User: The target is a Clp ATPase C-terminal domain-containing protein: MDKVARAFRPEFLNRIDETIIFNPLGREELKEIANLMLNELEERLKQKDIVLDVSDDAVNVLCSEGYDPANGARPLKRAIERLIAEPLGEMILEGEIKQGDRVSVDADDKNLITFRNNGFVRKKCS
The starting antibody Fv is: VH: EVQLVESGGVLVKPGGSLKLSCAASGFLFSRSSMSWVRQTPEKRLEWVATIFHVDNETYYTDDVKGRFTVSRDNARNNLFLQMSHLRSEDTGIYYCSRLNTPIGLKFWGRGTTLTVSS VL: DIQMTQSPTSLSVSVGETVTITCRISENVKDYVAWYQQKEGKSPQLLVYAADNLADGVPSRFSGSGSGTQYSLKINSLQSEDFGNYYCQHIYTAPGTFGGGTKVEIK

Computed backbone of the complex, before any changes:
């Protein structure tokens, strides 16, 4: 049985904040929760015809920014909002990211989150 | 610690088929875009293929389109390169690497050697 | 595909000399250029990314520069462990094309 898949269904995400307030997270659990939160963001953008590609390097930066044993996953949620969701929202409002775009979210060697619109991914000619 | 280990390279006759593997560990494979790069006997580096983690979208150099297929098994942390209609020009050392879009290819495997010869 | 022309193809230099390797590119790649070192029998290793950022753990005698369609790798006061092959690569679009390589031999 796939306990991990069942634990990360959408309704589980609504309960993560409540449960985590009282239970410190290890790095492995935090990374799994980050993956779930990012999957949700990626799916919402896909419904708007924007492909978001958040890499493992970006996840590691988010987990480092959001690692606070005393506060559970709340700092992680804030890190995702501040480092990913808010900059993406601004780029969409300014027209830098448009419907049909692919956006890579990665991290450089200085652990800075980077955004790359339509760059390394070349659209196929058919 | 990031580790990438390629395997499956052997001597193959022209027109033959072969599947290369890359075993990955030390990072979240399912969120990592992966590339195959080959090095010719003349020491030139040639990008072969990339598979992105989102939708498993793939890209190939023109040389190998229709002959090579890159794929992945996220449950087993394996990257594959299925090759068919092999030519002598496909001879070389095949590396797998993890792609980082602002940096490039930071982590490389040790390579596996394919020889295509009569 | 974007064409990468790397020069020189080889260098024979003494320890302590300064080496410059140049990569000319057929179109503007907006600084998405990486440089790699490959020592005999080893896999390539990243030296420089995004044209001028030194990768972690790389000695400060290495530096990258350039913009647009021309980029350079410089090795100040070359050491005996620096011999090997050097490659530029753009990662602006797929495919990420490599330069032809530069062999650096210690005289």
């Amino acid at each position: 049985m796939d306990k991990v898949a069942r634990a990360f269904r959408p309704e589980f995400l609504n309960r993560i904040d409540e449960t985590i307030i009282f239970n410190p997270l290890g790095r492995e659990e935090l990374k799994e929760i980050a993956n779930l939160m990012l999957n949700e963001l990626e799916e919402r953008l896909k419904q708007k015809d924007i492909v978001l590609d958040v890499s493992d390097d970006a996840v590691n930066v988010l987990c480092s920014e959001g690692y606070d044993p005393a506060n559970g996953a709340r700092p992680l949620k804030r890190a995702i909002e501040r480092l990913i969701a808010e900059p993406l929202g601004e780029m969409i409002l300014e027209g830098e990211i448009k419907q049909g775009d692919r956006v890579s979210v990665d991290a450089d060697d200085k652990n800075l989150i980077t955004f790359r619109n339509n760059g390394f991914v070349r659209k196929k000619c058919s | 610690e990031v580790q990438l280990v390629e395997s499956g390279g052997v001597l193959v006759k022209p027109g033959g088929s072969l599947k290369l593997s890359c075993a990955a560990s030390g990072f979240l494979f399912s969120r990592s875009s992966m590339s195959w790069v080959r090095q010719t006997p003349e020491k030139r580096l040639e990008w072969v293929a990339t598979i992105f983690h989102v939708d498993n979208e793939t890209y190939y150099t023109d040389d190998v389109k229709g002959r090579f297929t890159v794929s992945r098994d996220n449950a087993r942390n394996n990257l594959f390169l299925q090759m068919s209609h092999l030519r002598s020009e496909d001879t070389g050392i095949y590396y797998c690497s993890r792609l980082n879009t602002p940096i490039g290819l930071k982590f490389w495997g040790r390579g596996t050697t394919l020889t295509v010869s009569s | 595909d974007i064409q990468m022309t790397q020069s020189p193809t080889s260098l024979s230099v003494s320890v302590g000399e300064t080496v410059t390797i140049t990569c000319r590119i057929s179109e503007n790649v907006k600084d998405y250029v990486a440089w790699y070192q490959q020592k005999e029998g080893k896999s390539p290793q990243l030296l420089v990314y995004a044209a001028d950022n030194l990768a972690d753990g790389v000695p400060s005698r290495f530096s990258g520069s350039g913009s647009g369609t021309q980029y350079s790798l410089k090795i100040n006061s070359l050491q005996s462990e620096d011999f090997g092959n050097y490659y530029c690569q753009h990662i602006y679009t797929a495919p990420g094309t490599f330069g032809g390589g530069t062999k650096v031999e210690i005289k």
Where do they meet?

Advisor: The site includes an acidic stretch (target E42, D53, D56, D57, D106 and D109) and a patch where target F120 and V121 lie near R116 and R122. Numbering is sequential along each chain, and antibody residues are marked heavy or light. All structures and shifts in binding here come from computation, not experiment. Each variant is compared with the baseline, the best design so far.

User: What does heavy H53R do?

Advisor: Heavy H53, in CDR-H2, rests against target D53 and hydrogen-bonds to it and to the target V54 backbone. Predicted affinity is about unchanged, so the baseline stays. Arginine forms salt bridges with target E42 and D53, but lost hydrogen bonds, here and in CDR-L3, may offset them.

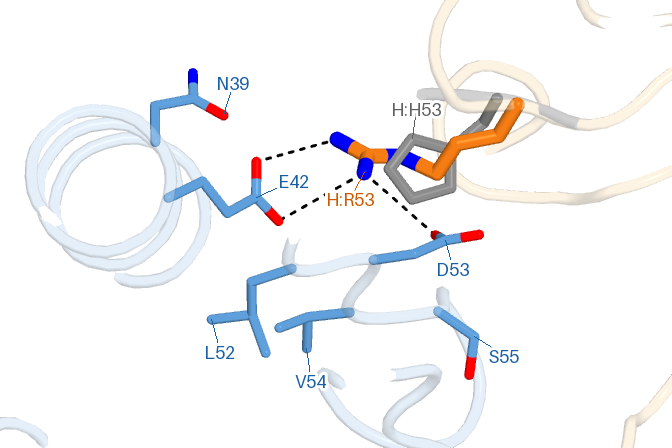
Heavy H53R near target E42, D53 and V54, with the old side chain gray, the new one orange and target residues blue. Throughout, dashed lines are the polar contacts of just the one model drawn; the text goes by what most predictions agree on, which may be fewer bonds.

User: And heavy L28V + light Y32S + light A94H?

Advisor: Heavy L28 lies against target K31 and D56, light Y32 against target R116, and light A94 shares a backbone hydrogen bond with target F120. Computed binding goes down, and the variant is dropped. Valine no longer reaches target K31, while serine and histidine only graze their partners. Thinner packing is a likely cause, though no single change can be blamed.

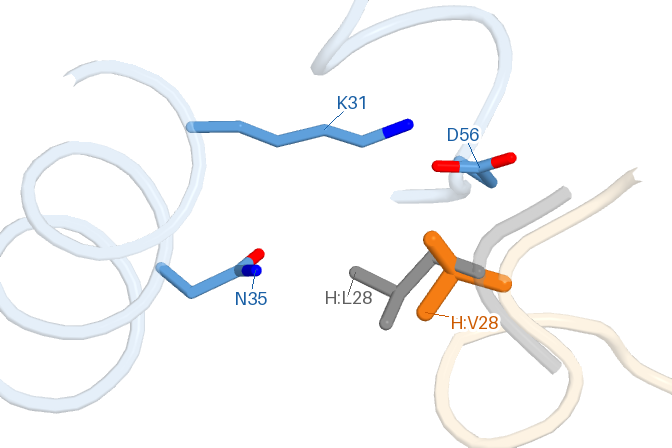
Heavy L28V beside target K31, N35 and D56.

User: What about heavy D55N + heavy R98S + light Y92A?

Advisor: Heavy D55 has no lasting contact, heavy R98 pairs with target D56 and D57, and the light Y92 backbone bonds to target R116 and F120. The combination is computed to be strongly unfavorable and is discarded. No reliable bound arrangement emerges, so the cause is uncertain, although removing the arginine's salt bridges is a plausible contributor.

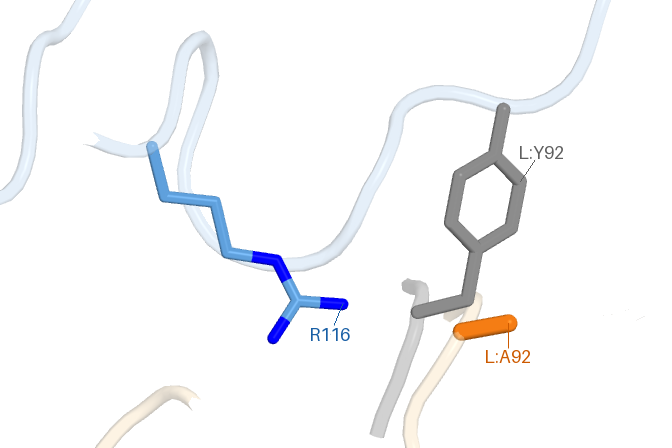
Light Y92A beside target R116.

User: How does heavy L28F + heavy H53R + heavy K106R fare?

Advisor: Heavy L28, in CDR-H1, touches target K31 and D56, heavy H53 bonds to target D53, and heavy K106, in CDR-H3, pairs with target D109. The modelled interface improves, making this the baseline. Phenylalanine adds packing against target N35. Heavy R53 bridges target E42 and D53, while heavy R106 reaches target D57 and the A107 backbone as well as D109. Arginine's broad charged group probably suits these clustered acids, but the three changes share the credit.

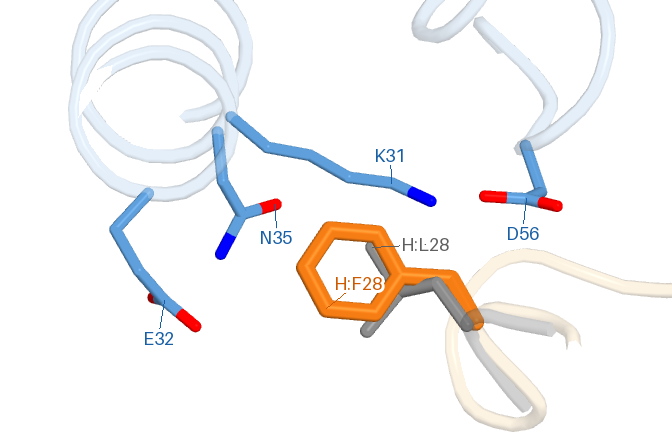
Heavy L28F among target K31, E32, N35 and D56.

User: What happens with light T93L?

Advisor: Light T93, in CDR-L3, only brushes target F120 and R122. Computed binding holds about level, and threonine stays. Leucine also makes only glancing contacts, so its extra hydrophobic surface probably goes unused.

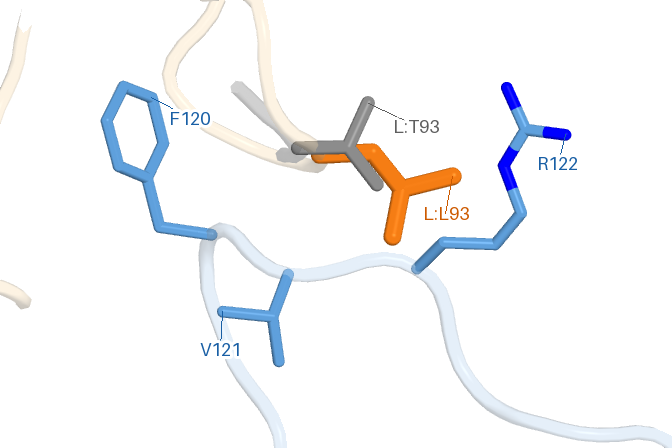
Light T93L near target F120, V121 and R122.

User: And the reversal, heavy R53H?

Advisor: Heavy R53 has salt bridges to target E42 and D53. Predicted affinity decreases, so arginine is retained. Histidine recovers its original hydrogen bonds but forms neither bridge, suggesting that charge matters in this baseline. The two residues are about even in the starting design, so arginine's value seems to depend on the accompanying changes.

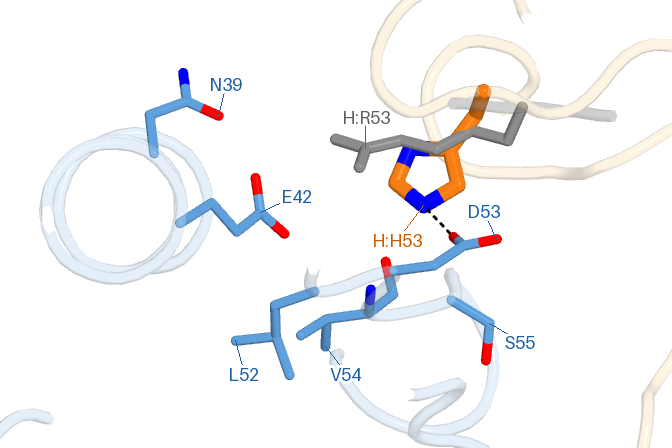
Heavy R53H near target E42, D53 and V54.

User: What does heavy N100F do?

Advisor: Heavy N100, in CDR-H3, hydrogen-bonds to target D57, D106 and the A107 backbone. The change is expected to hurt badly and is not kept. The complex cannot be modelled with confidence. A bulky ring with no hydrogen-bond donor presumably fits poorly in this polar spot.

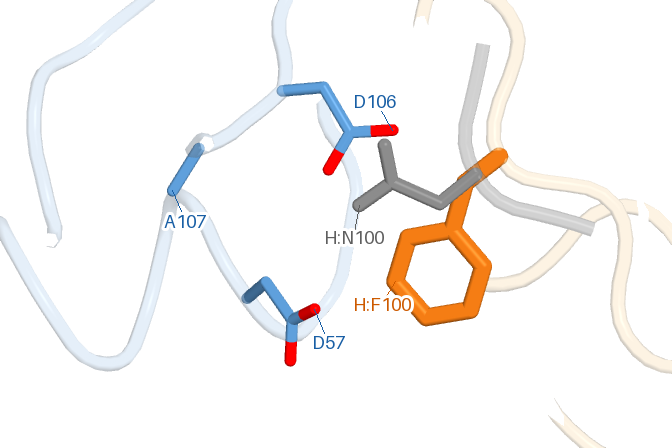
Heavy N100F beside target D57, D106 and A107.

User: How about light Y92D?

Advisor: Light Y92, in CDR-L3, holds target R116 and F120 through its backbone. Computed binding goes up, and this becomes the baseline. Aspartate preserves those bonds and adds a salt bridge to target R116, the likely source of the gain. Elsewhere, heavy T50 meets target F120, and heavy Y60 and D62 engage target R122.

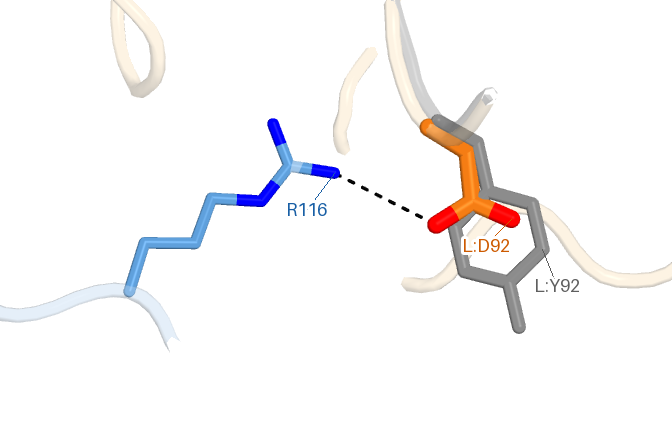
Light Y92D beside target R116.

User: What comes of heavy F27Y + light D56E + light D92K?

Advisor: Heavy F27 skims target D56, light D56 contacts target D109, and light D92 pairs with target R116. The modelled interface deteriorates, leaving the baseline in place. Tyrosine remains peripheral, and glutamate keeps the backbone bond to target D109. Lysine loses the salt bridge and puts positive charge near target R122. That reversal is the likeliest cause, though it is not isolated here.

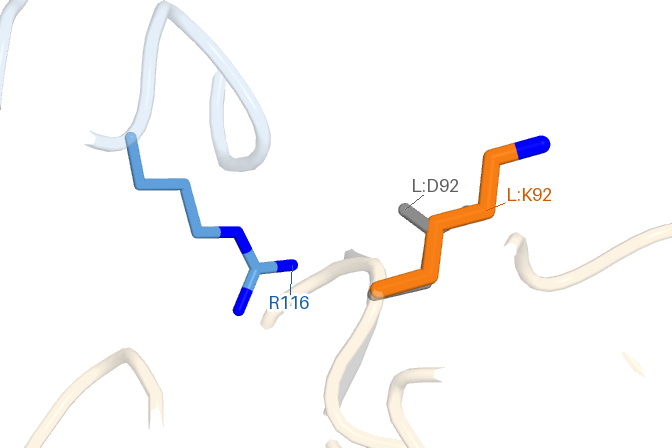
Light D92K beside target R116.

User: And heavy V54M?

Advisor: Heavy V54, in CDR-H2, sits against target V51 and D53. The change is computed to be unfavorable, so valine stays. Methionine touches the same residues, while heavy D55 switches from target K46 to R102, and heavy T50 and Y60 lose contacts. The longer chain may displace the loop.

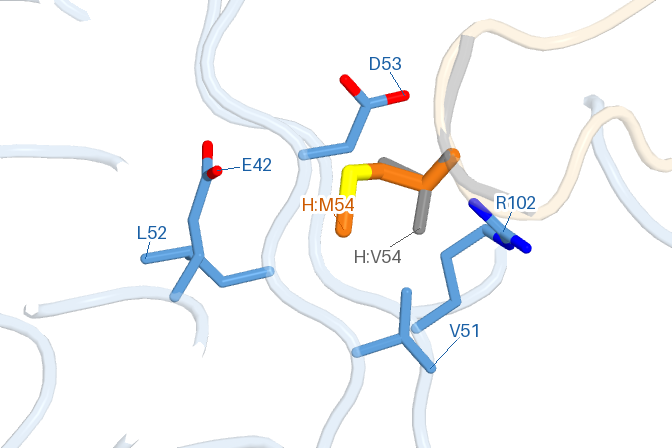
Heavy V54M near target V51, D53 and R102.

User: What about heavy Y59M?

Advisor: Heavy Y59, also in CDR-H2, lies along target V121 and R122. Predicted affinity decreases, and tyrosine is kept. Methionine has the same partners, so local contacts do not explain the result. Elsewhere, heavy T50 parts from target F120 and light E27 from target K123, hinting that the ring helps position this patch.

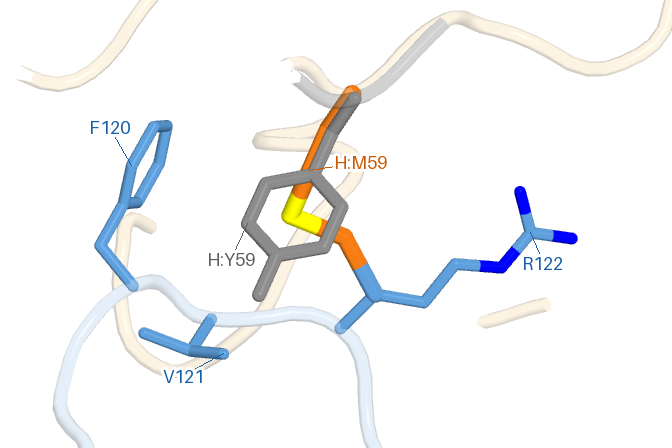
Heavy Y59M beside target F120, V121 and R122.

User: How does light N53I + light D56S + light I91H fare?

Advisor: In CDR-L2, light N53 bonds to target K110 and light D56 contacts target D109. Light I91 touches target F120 and bonds through its backbone to target R116. The modelled interface is about as good as before, and the baseline stands. Isoleucine and histidine give up those hydrogen bonds, though histidine still meets target F120, and serine adds a bond to target D109. Gains and losses may cancel.

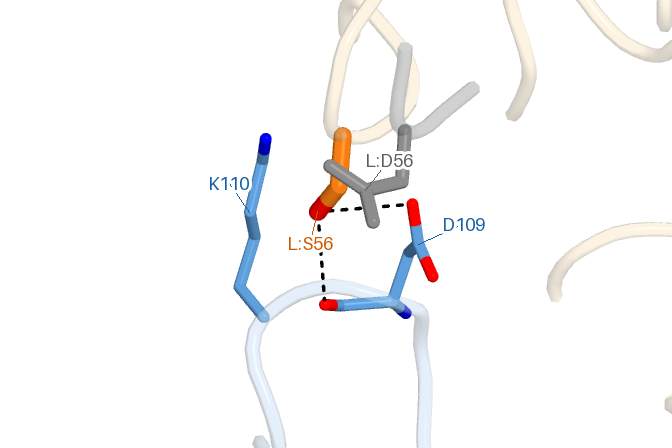
Light D56S near target D109 and K110.

User: What does light D92S do?

Advisor: Light D92 has a salt bridge to target R116 and backbone bonds to target R116 and F120. Computed binding goes down, so aspartate remains. Serine keeps only the backbone bond to target R116. Together with the tyrosine result, this suggests that negative charge matters here more than small size.

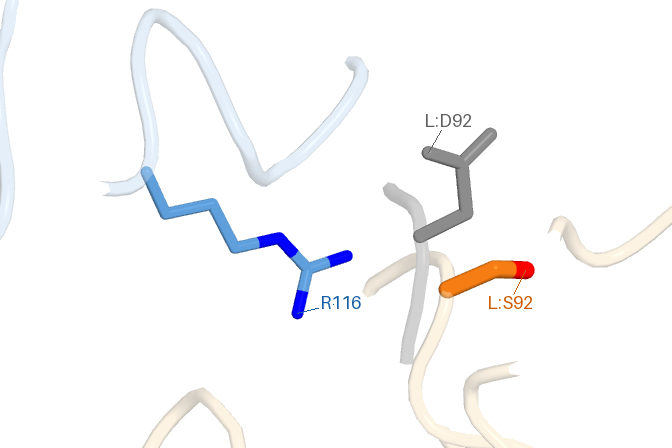
Light D92S beside target R116.

User: And light Y32W?

Advisor: Light Y32, in CDR-L1, leans on target R116. Predicted affinity decreases sharply, and the variant is set aside. Tryptophan finds no stable contact, and some heavy-chain packing against target F120 and R122 disappears. The larger ring may not fit, disturbing the neighboring patch.

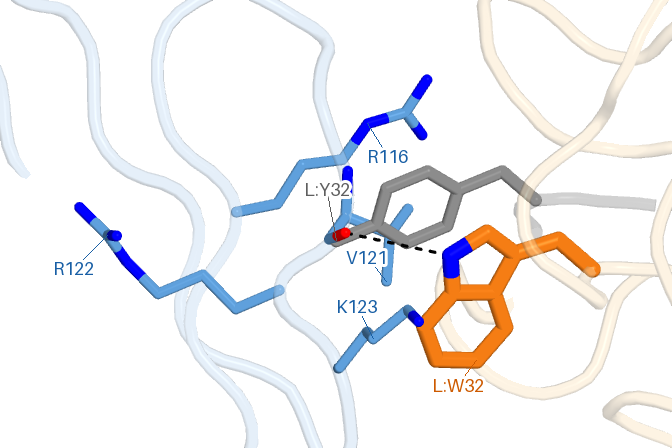
Light Y32W near target R116, V121, R122 and K123.

User: What happens with heavy P102T?

Advisor: Heavy P102, in CDR-H3, rests on target D106 and T114. The change is expected to help and joins the baseline. Threonine stays against target T114 and adds a hydrogen bond to it, while light Y32 gains one to target R116. The hydroxyl, which proline lacks, probably suits this polar surface.

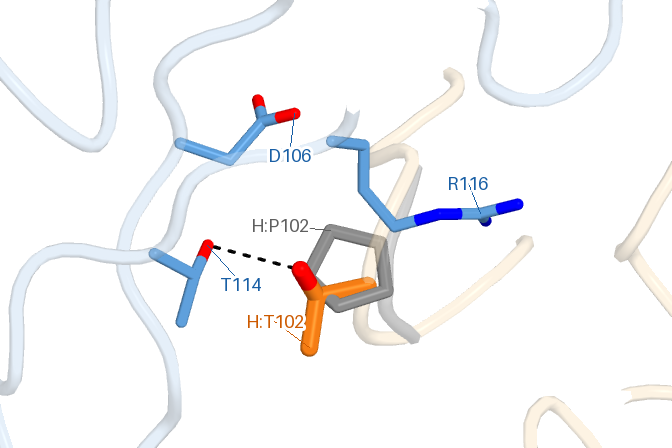
Heavy P102T beside target D106, T114 and R116.

User: Which design is best overall?

Advisor: It carries heavy L28F + heavy H53R + heavy P102T + heavy K106R + light Y92D, and its predicted binding is far better than the starting design's: VH: EVQLVESGGVLVKPGGSLKLSCAASGFFFSRSSMSWVRQTPEKRLEWVATIFRVDNETYYTDDVKGRFTVSRDNARNNLFLQMSHLRSEDTGIYYCSRLNTTIGLRFWGRGTTLTVSS VL: DIQMTQSPTSLSVSVGETVTITCRISENVKDYVAWYQQKEGKSPQLLVYAADNLADGVPSRFSGSGSGTQYSLKINSLQSEDFGNYYCQHIDTAPGTFGGGTKVEIK

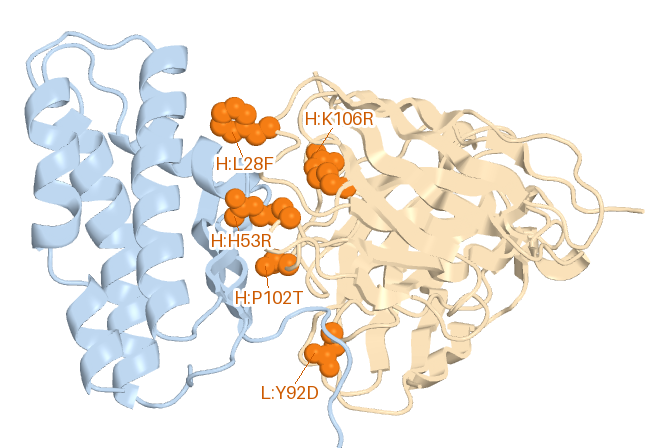
The whole final complex, with the target pale blue, the binder pale orange and side chains that differ from the start as orange spheres.

User: What does this target want from a binder?

Advisor: The predictions favor arginines facing the acidic stretch, at heavy 31, 53, 98 and 106, although only heavy 53 is varied alone. They favor small polar side chains in CDR-H3: asparagine at heavy 100 near target D57, and threonine at heavy 102 against target T114. Target R116 is best served by aspartate at light 92 and tyrosine at light 32. For packing, they favor valine at heavy 54, tyrosine at heavy 59 and possibly phenylalanine at heavy 28, with target F120 enclosed by both chains.

They disfavor large rings at heavy 100, tryptophan at light 32, methionine at heavy 54 or 59, and loss of the negative charge at light 92.